Nanobody substitutions against a Bacteroidota DUF3276 family protein

The starting design is a 118-residue nanobody that lies across the strands and a neighbouring loop of a DUF3276 family protein from Bacteroidota, possibly a single domain of that protein. All structures and binding effects here come from computation, and none has been measured.

Target sequence: MDSKTVNEQVFEKEMLFSKIIKAGSRVYYIDVKRSKKEDYYITITESKRVSSKDEVVPRYEKHKLFLYKEDFEKFKDALNEAIDFTNKE

Starting nanobody: QVQLVETGGGLVQAGGSLRLSCATSGFINYYDYSGWYRQAPGKERELVASIDILGITGYADSVKGRFTISRDNAKNTISLEMNSLKPDDTAVYYCNIFDSNLPSGDNWGQGTQVTVSS

Predicted structure:
């Protein structure tokens, strides 16, 4: 009866941390998940609504990236450099 | 899988109102949208109202102007205000939460019966 009886599968797919960024018709999800071996990884999902508001069933176009622990600092540093570039005027 | 518990159904006369409530478990961060479905005997389950992560709502033509979906993220609840009820609205009402990132497979609660008399 309890959906949590498969806790290790649930823990691997449970969101341990989530930040949702609403950007007009798009939503960015930044989620922390844990593998069966207790390693953390990050997923970054861009979700864009492509259905009209006349449609009762919403439809989305999604793109997802997986970021693993050995790449966290490299990715962060590269992203910060890109952001800094946009501020150089 | 998210746990879903529907409440608020009952017997009401035509023209009356009901408010349905859906309690969801935590960790609903993966959903694209949530909604209320209904299924009358011998008919297919149909989505009658939806609300997405951005708060954009949608309604089936048969309920537009009479039904209002809302969501309270702090309480993890989804509600359906039903006004001007008709006998054709008689059905079992189910809520659900959908996210294309989750494994396939339907996860439905018991639903709540709405019966609109004459």
């Amino acid at each position: 009866m309890d959906s949590k009886t498969v806790n290790e599968q649930v823990f691997e797919k449970e969101m341990l941390f989530s930040k949702i960024i609403k950007a007009g018709s798009r939503v960015y999800y930044i989620d922390v998940k844990r593998s069966k071996k207790e390693d953390y990884y990050i997923t970054i999902t861009e979700s864009k609504r492509v259905s009209s508001k006349d449609e009762v069933v919403p439809r989305y176009e999604k793109h997802k990236l997986f970021l693993y622990k050995e790449d966290f600092e490299k990715f962060k540093d590269a992203l910060n450099e890109a952001i800094d570039f946009t501020n150089k005027e | 899988q998210v746990q879903l518990v529907e409440t608020g159904g009952g017997l009401v006369q035509a023209g009356g109102s009901l408010r349905l409530s859906c309690a969801t478990s935590g960790f609903i961060n993966y959903y694209d949208y949530s909604g209320w479905y209904r299924q009358a005997p011998g008919k297919e389950r149909e989505l009658v109202a939806s609300i997405d992560i951005l708060g954009i709502t949608g309604y089936a033509d048969s309920v537009k102007g009479r039904f209002t979906i809302s969501r309270d993220n702090a309480k993890n609840t989804i509600s359906l205000e039903m006004n001007s009820l008709k006998p054709d609205d008689t059905a079992v009402y189910y809520c659900n939460i959908f996210d294309s990132n989750l494994p396939s497979g339907d996860n439905w609660g018991q639903g709540t019966q709405v019966t609109v008399s004459s």

Numbering is sequential along each chain, and residues are the binder's unless marked as the target's. In CDR1, F27 and Y30 rest on target M15, Y33 covers target P58, and D32 pairs with target K62, as does D99 of CDR3. In CDR2, S50 hydrogen-bonds to the backbone of target V56, D52 and I56 meet target R49, and I53 and L54 lie by target K22 and V27. Framework L47 leans on target V56 and V57. Each variant is built on and compared with the template, the best design so far.

1. D32A+S50G+G58L. D32 has a backbone hydrogen bond to target Y60 and a salt bridge to target K62, S50 bonds to the backbone of target V56, and G58 grazes target E55 and V56. Under these substitutions, the interface is predicted to become much weaker. No reliable pose emerges. Removing a carboxylate and a hydroxyl may cost polar anchors, and leucine may crowd the target loop, but the effects cannot be separated.

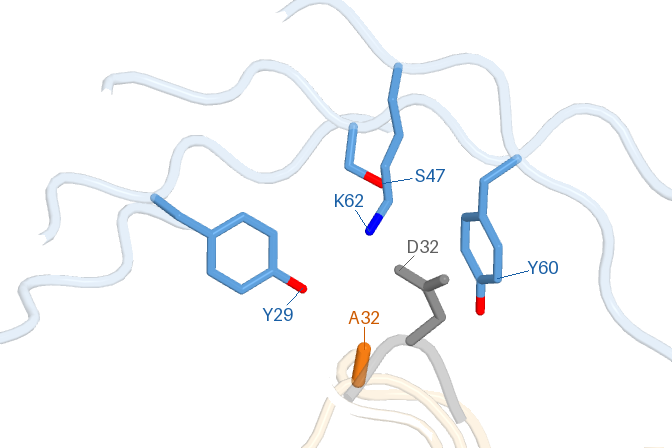
D32A laid onto the template's pose near target Y29, Y60 and K62, with the old side chain gray, the new one orange and target residues blue. The close-ups each come from a single predicted structure, whose polar contacts are dashed; a bond that most other predictions lack is treated as absent in the text.

2. Y31L+D52E+T57S. D52 forms a salt bridge with target R49 and a hydrogen bond with target Y60, while Y31 and T57 only brush target Y29 and K53, respectively. The binder is expected to bind far less tightly. Its placement is uncertain. Glutamate keeps the charge, so if position 52 is responsible, the extra length is the likely problem.

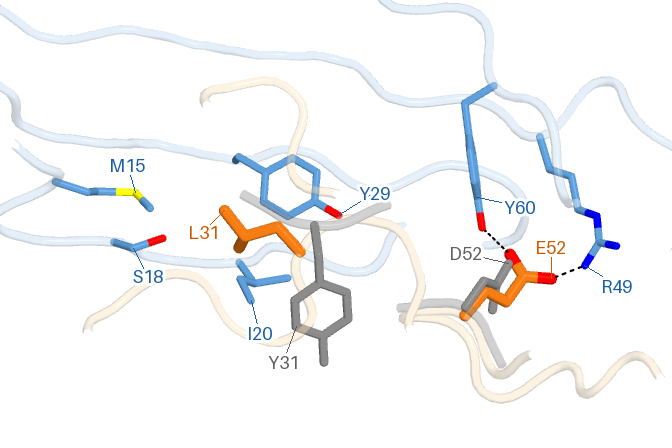
D52E and Y31L with target Y29, R49 and Y60.

3. D32E+Y33F. D32 engages target Y60 and K62, and Y33 lies against target P58. As far as predicted binding goes, the pair is about neutral, and the template stays. E32 and F33 reproduce the old contacts, and Y30 adds one with target I20. Position 32 apparently has room for a longer acid, and the hydroxyl at 33 seems dispensable.

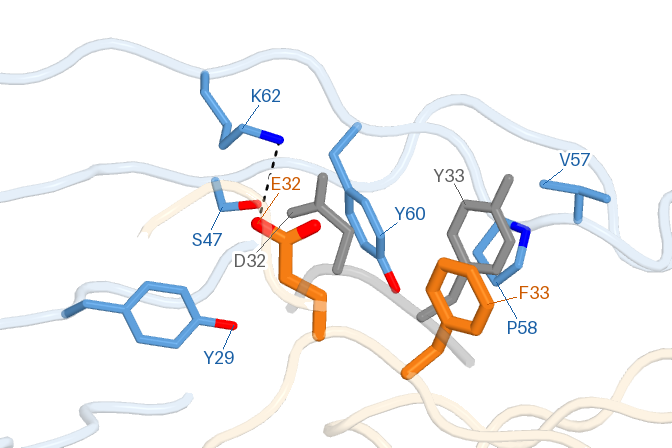
D32E and Y33F with target P58, Y60 and K62.

4. L54I+N101L. L54 nestles against target K22, S25 and V27, while N101 is at the fringe of target T45, K62 and K64. The variant is expected to fall short of the template. L101 settles against both lysines, but I54 only skims target G24 and V27. Isoleucine branches closer to the backbone and probably fills this site less well, a loss that the new CDR3 contacts may not repay.

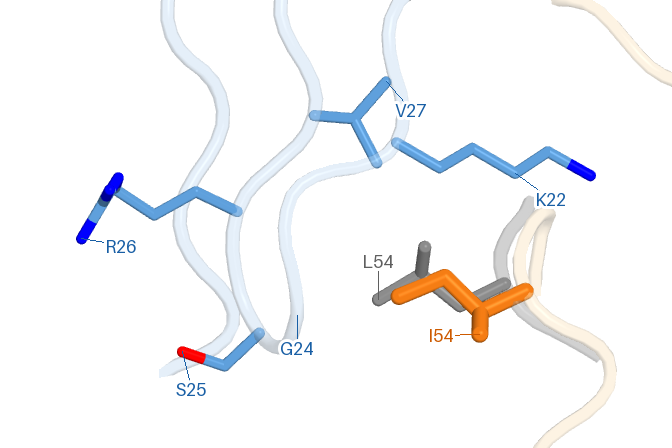
L54I with target K22, G24, S25 and V27.

5. Y30R+S104N. Y30 touches target M15 and D31, and S104 has no lasting contact. The modelled interface becomes stronger, and this variant is the new template. R30 stretches along target M15, S18, I20 and Y29 and forms a salt bridge with target D31. Y31 gains a backbone hydrogen bond to target Y29, while D99 loses its bridge to target K62. Since N104 stays out of contact, arginine is the likelier cause: its long stem can cover the strand surface while its tip meets the acid, apparently outweighing the like charge of nearby target K62.

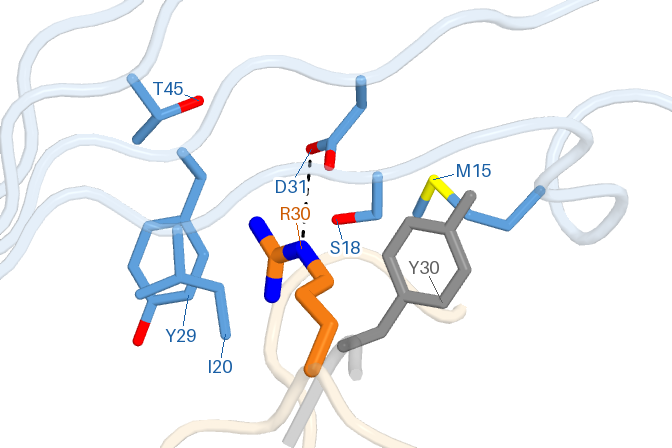
Y30R, with the old binder laid onto the new pose, among target M15, S18, I20, Y29 and D31.

6. R30H+D32W+G58L. R30 pairs with target D31, D32 pairs with target K62, and G58 sits just at the edge of target E55 and V56. The binder is expected to bind much less tightly. No dependable pose is found. Histidine is short and mostly uncharged, and tryptophan is bulky and neutral, so both salt bridges are probably forfeited.

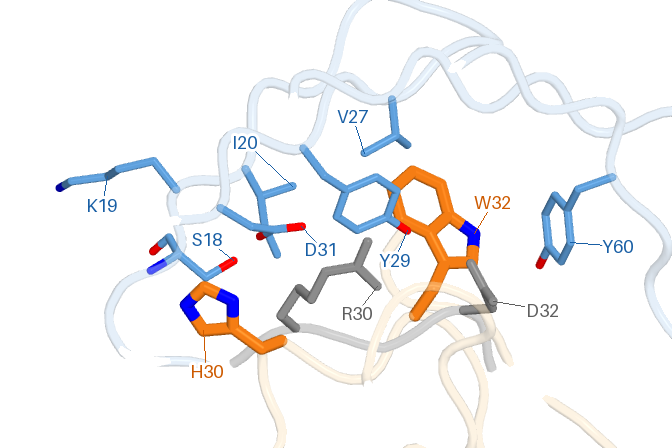
R30H and D32W laid onto the template's pose near target I20, Y29, D31 and Y60.

7. Y33F+I53W+N101D. In this template Y33 covers target P58, I53 touches target I20 and bonds through its backbone to target K22, and N101 hydrogen-bonds to target K64. For predicted binding, the combination is detrimental. F33 keeps its contact, D101 bridges to target K62 and K64, and D99 regains target K62. However, W53 rests on target V27 without the backbone bond, L54 comes off target K22 and V27, and Y31 loses its bond to target Y29. The large indole probably displaces CDR2, and the added salt bridges do not appear to compensate.

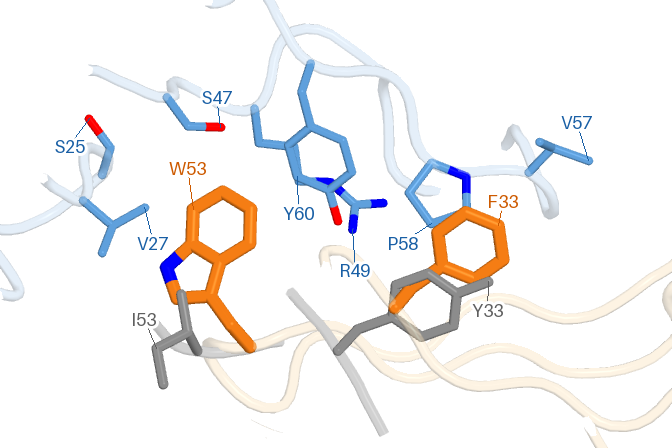
I53W and Y33F with target S25, V27 and P58.

8. Y33R+D52Y+Y59F. Y33 sits on target P58, D52 holds target R49 and Y60, and Y59 scarcely reaches target V56. The variant is expected to fall far behind the template. The complex cannot be placed with confidence. Removing the acid that faces target R49 while adding a positive charge nearby is a plausible cause.

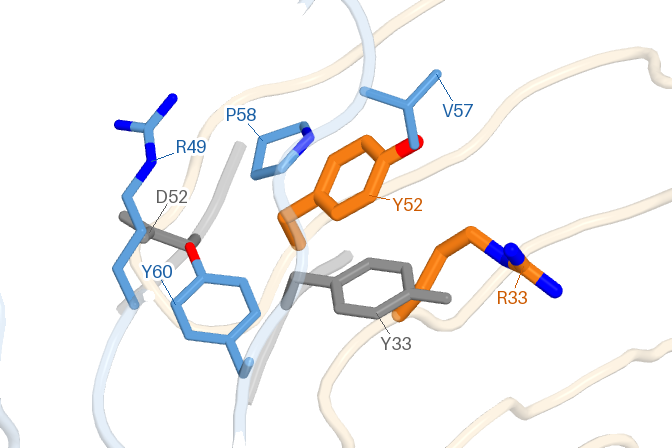
D52Y and Y33R with target R49, P58 and Y60.

9. I28T+G58A+D99N. Neither I28 nor D99 has a persistent contact in the template, and G58 grazes target E55 and V56. The interface is predicted to become stronger, and all three substitutions are carried into the new template. A58 now rests on target V56, N99 brushes target M15, and T28 remains clear of the target. A methyl group filling a small gap is the most visible explanation, though no variant isolates it.

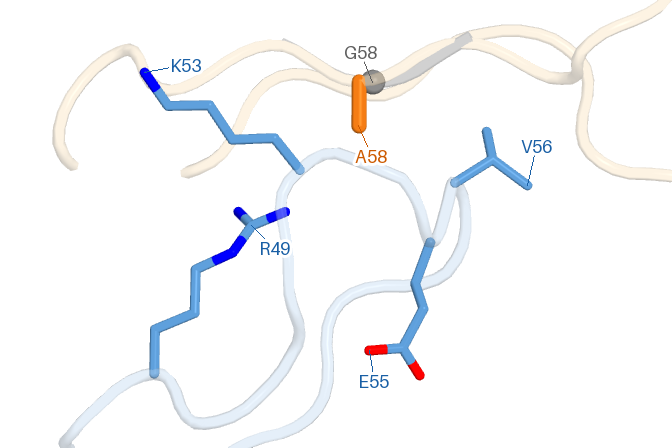
G58A with target K53, E55 and V56.

10. F27E+I53G. F27 lies on target M15, and I53 touches target V27 and bonds through its backbone to target K22. The binder is expected to bind far less tightly. E27 makes no lasting contact, and G53 keeps only the backbone bond. The hydrogen bonds from Y31 to target Y29 and from N101 to target K33 also disappear. Stripping nonpolar surface from both loops probably loosens the fit.

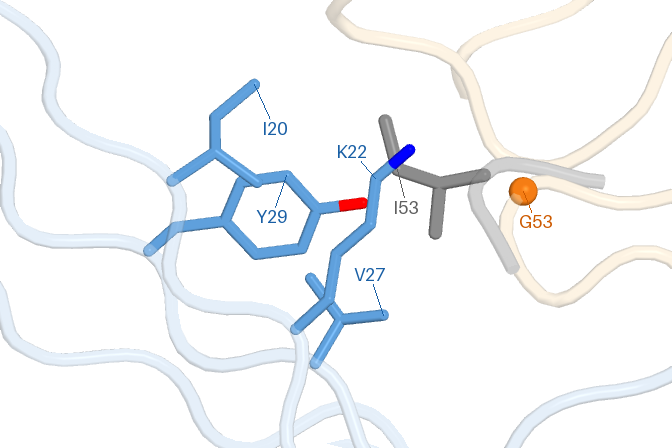
I53G with target I20, K22, V27 and Y29.

11. Y31F+D32N+P103F. Y31 and D32 make backbone bonds to target Y29 and Y60, respectively, D32 pairs with target K62, and P103 touches target F11. In terms of computed binding, the set is strongly detrimental. Both backbone bonds survive, but N32 offers target K62 only a neutral hydrogen bond. F103 meets target V10 instead of F11, and N101 loses its bond to target K33. Given that glutamate is tolerated at 32, the missing charge is a reasonable suspect, as is the loss of proline's rigidity in CDR3.

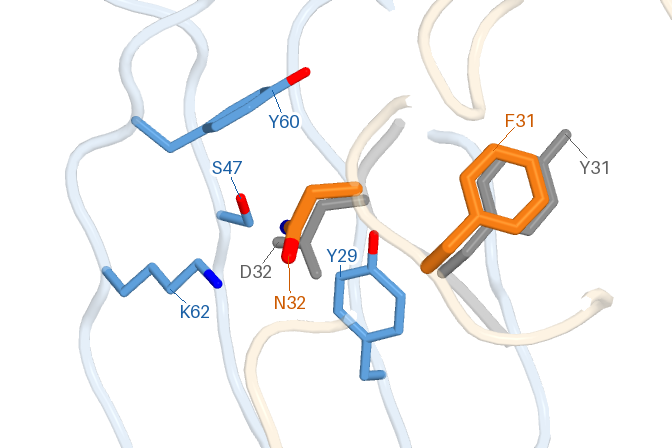
D32N and Y31F with target Y29, Y60 and K62.

12. F27Y+R30E. F27 contacts target M15, and R30 runs along target M15, S18 and Y29 and pairs with target D31. The variant is expected to fall well short of the template. Y27 leaves the methionine, and the bond from N101 to target K33 is lost. E30 retains target Y29 but puts a negative charge beside target D31. Turning attraction into repulsion likely explains much of the drop.

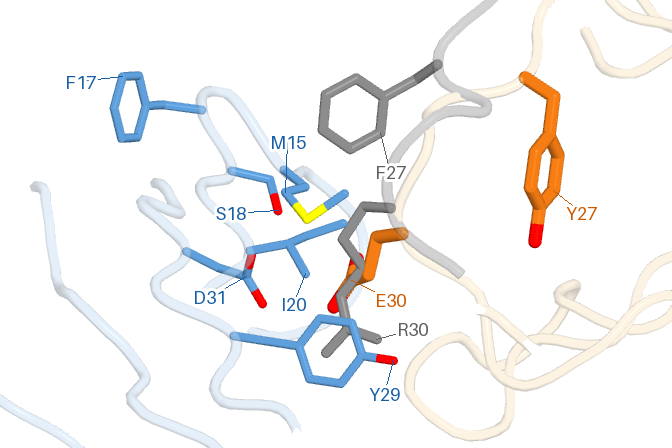
R30E and F27Y with target M15, S18, Y29 and D31.

13. R30K+S50F+A58N. R30 pairs with target D31, S50 bonds to the backbone of target V56 beside target P58, and A58 touches target V56. The modelled interface becomes much weaker. No trustworthy pose results. Larger side chains at 50 and 58 may leave too little room for the target loop, so this says little about whether lysine could replace arginine.

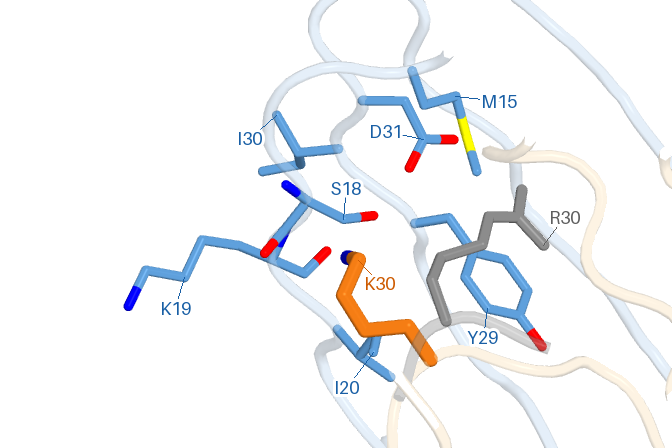
R30K laid onto the template's pose near target M15, S18, Y29 and D31.

14. Y31D+S50D+L102Y. Y31 has its backbone bond to target Y29, S50 meets target V56 and P58, and L102 lightly touches target M15. The binder is expected to bind much less tightly. Its position is unresolved. Aspartate at 50 would put a charge against a largely nonpolar stretch and could not donate a hydrogen bond as serine can, though the other substitutions may contribute.

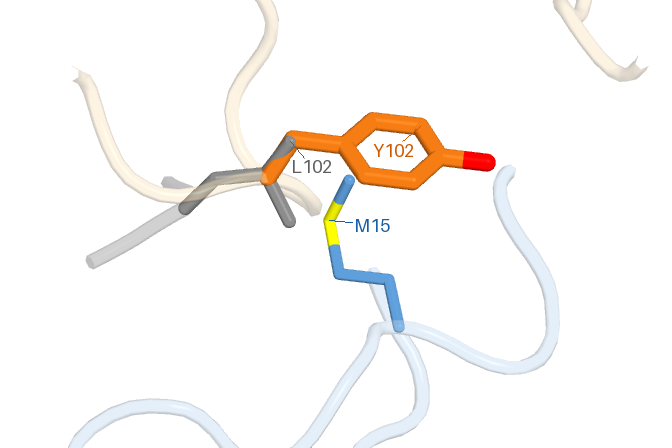
L102Y laid onto the template's pose beside target M15.

15. N29L+S50L+L54I. N29 skims target I20, S50 bonds to the backbone of target V56, and L54 lies against target K22, S25 and V27. For predicted binding, these substitutions are highly detrimental. There is no reliable pose to inspect. L54I still allows one in variant 4, whereas glycine, phenylalanine, aspartate and leucine at 50 all accompany its loss. This suggests a need for serine's small size and hydroxyl together.

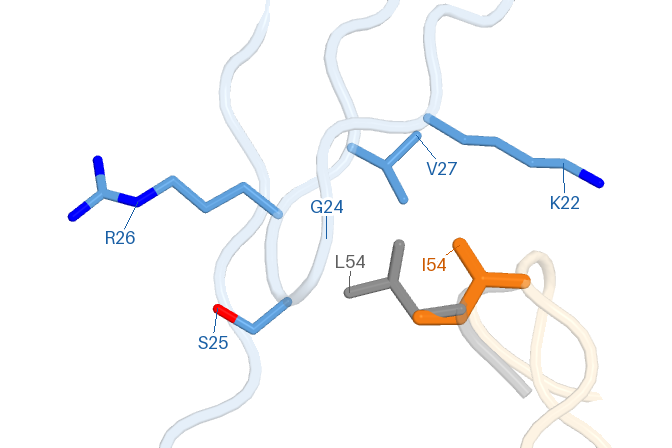
L54I with target K22, S25 and V27.

16. R30P+D32E. R30 spans target M15, S18, Y29 and D31, and D32 engages target Y60 and K62. The variant is expected to trail the template. E32 preserves its contacts, but P30 has no lasting ones, and N101 loses its bond to target K33. Because D32E is tolerated in variant 3, the loss of arginine's reach and charge is the likelier cause.

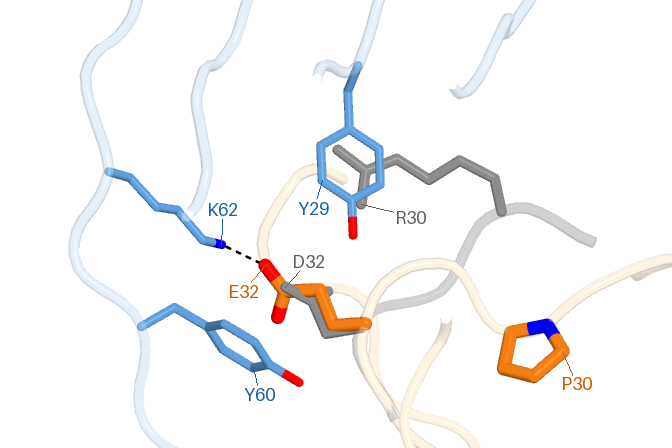
R30P and D32E, with the old binder laid onto the new pose, near target Y29, Y60 and K62.

17. Y33M+N101Q. Y33 covers target P58, and N101 lies against target M15 and K33, hydrogen-bonding to the lysine. The interface is predicted to become weaker. M33 still touches target P58, although S50 no longer does. Q101 keeps target M15 but bonds to target K64 instead, and L102 gains target E14 and M15. A flat ring may suit the proline better than methionine does, but these mixed changes do not clearly explain the result.

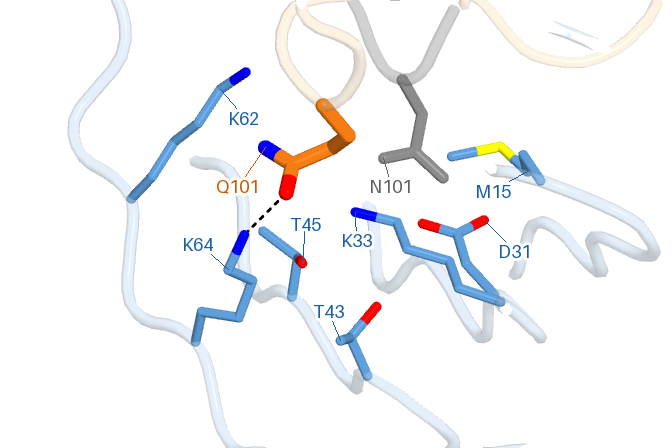
N101Q with target M15, K33, K62 and K64.

18. N99G+S100R+N101G. N99 brushes target M15, S100 hydrogen-bonds to target K62, and N101 meets target M15 and K33. The binder is expected to bind far less tightly. The pose shifts, and neither glycine holds a contact. R100 takes over target S18, Y29 and D31, all of which R30 loses, while N29 gains target I20 and D32 bonds to target Y29. The arginines appear to compete for one site, and the glycines probably make CDR3 more flexible.

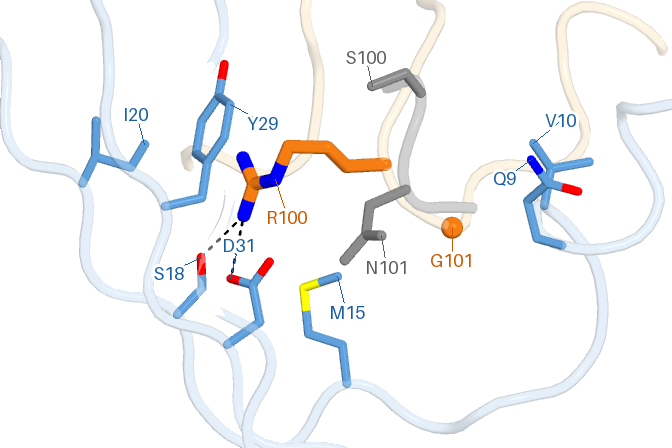
S100R and N101G with target M15, S18, Y29 and D31.

The best design overall is variant 9, which carries I28T+Y30R+G58A+D99N+S104N. It is predicted to bind much more tightly than the starting design, and its interface is modelled with confidence.

Final nanobody: QVQLVETGGGLVQAGGSLRLSCATSGFTNRYDYSGWYRQAPGKERELVASIDILGITAYADSVKGRFTISRDNAKNTISLEMNSLKPDDTAVYYCNIFNSNLPNGDNWGQGTQVTVSS

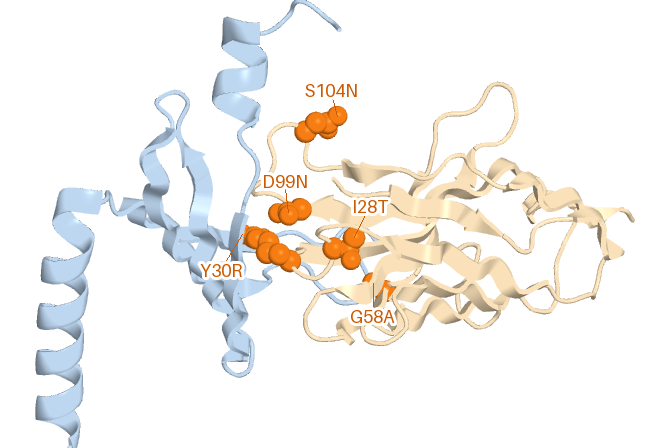
The whole final complex, with the target pale blue, the binder pale orange and side chains that differ from the start as orange spheres.

Since substitutions always come in groups, preferences at single positions are inferences. On the target's strands, the predictions favor a long, positive arginine at 30 to reach target D31, an acid at 32 for target K62, and a short aspartate at 52 for target R49. Around these charges they favor well-fitted nonpolar side chains: phenylalanine at 27 on target M15, an aromatic ring at 33 on target P58, and isoleucine at 53 and leucine at 54 by target V27.

Against the target loop at V56, they favor small residues, serine at 50 and alanine at 58. L47, I56 and a salt bridge from framework K64 to target D54 also contribute contacts but are untested. In CDR3, the favored design keeps polar S100 and N101 facing target K62 and K33, with P103 on target F11.

The predictions argue against bulk at 50 or 58, tryptophan or glycine at 53, a neutral residue at 32, an acid at 30, and a second arginine competing for target D31.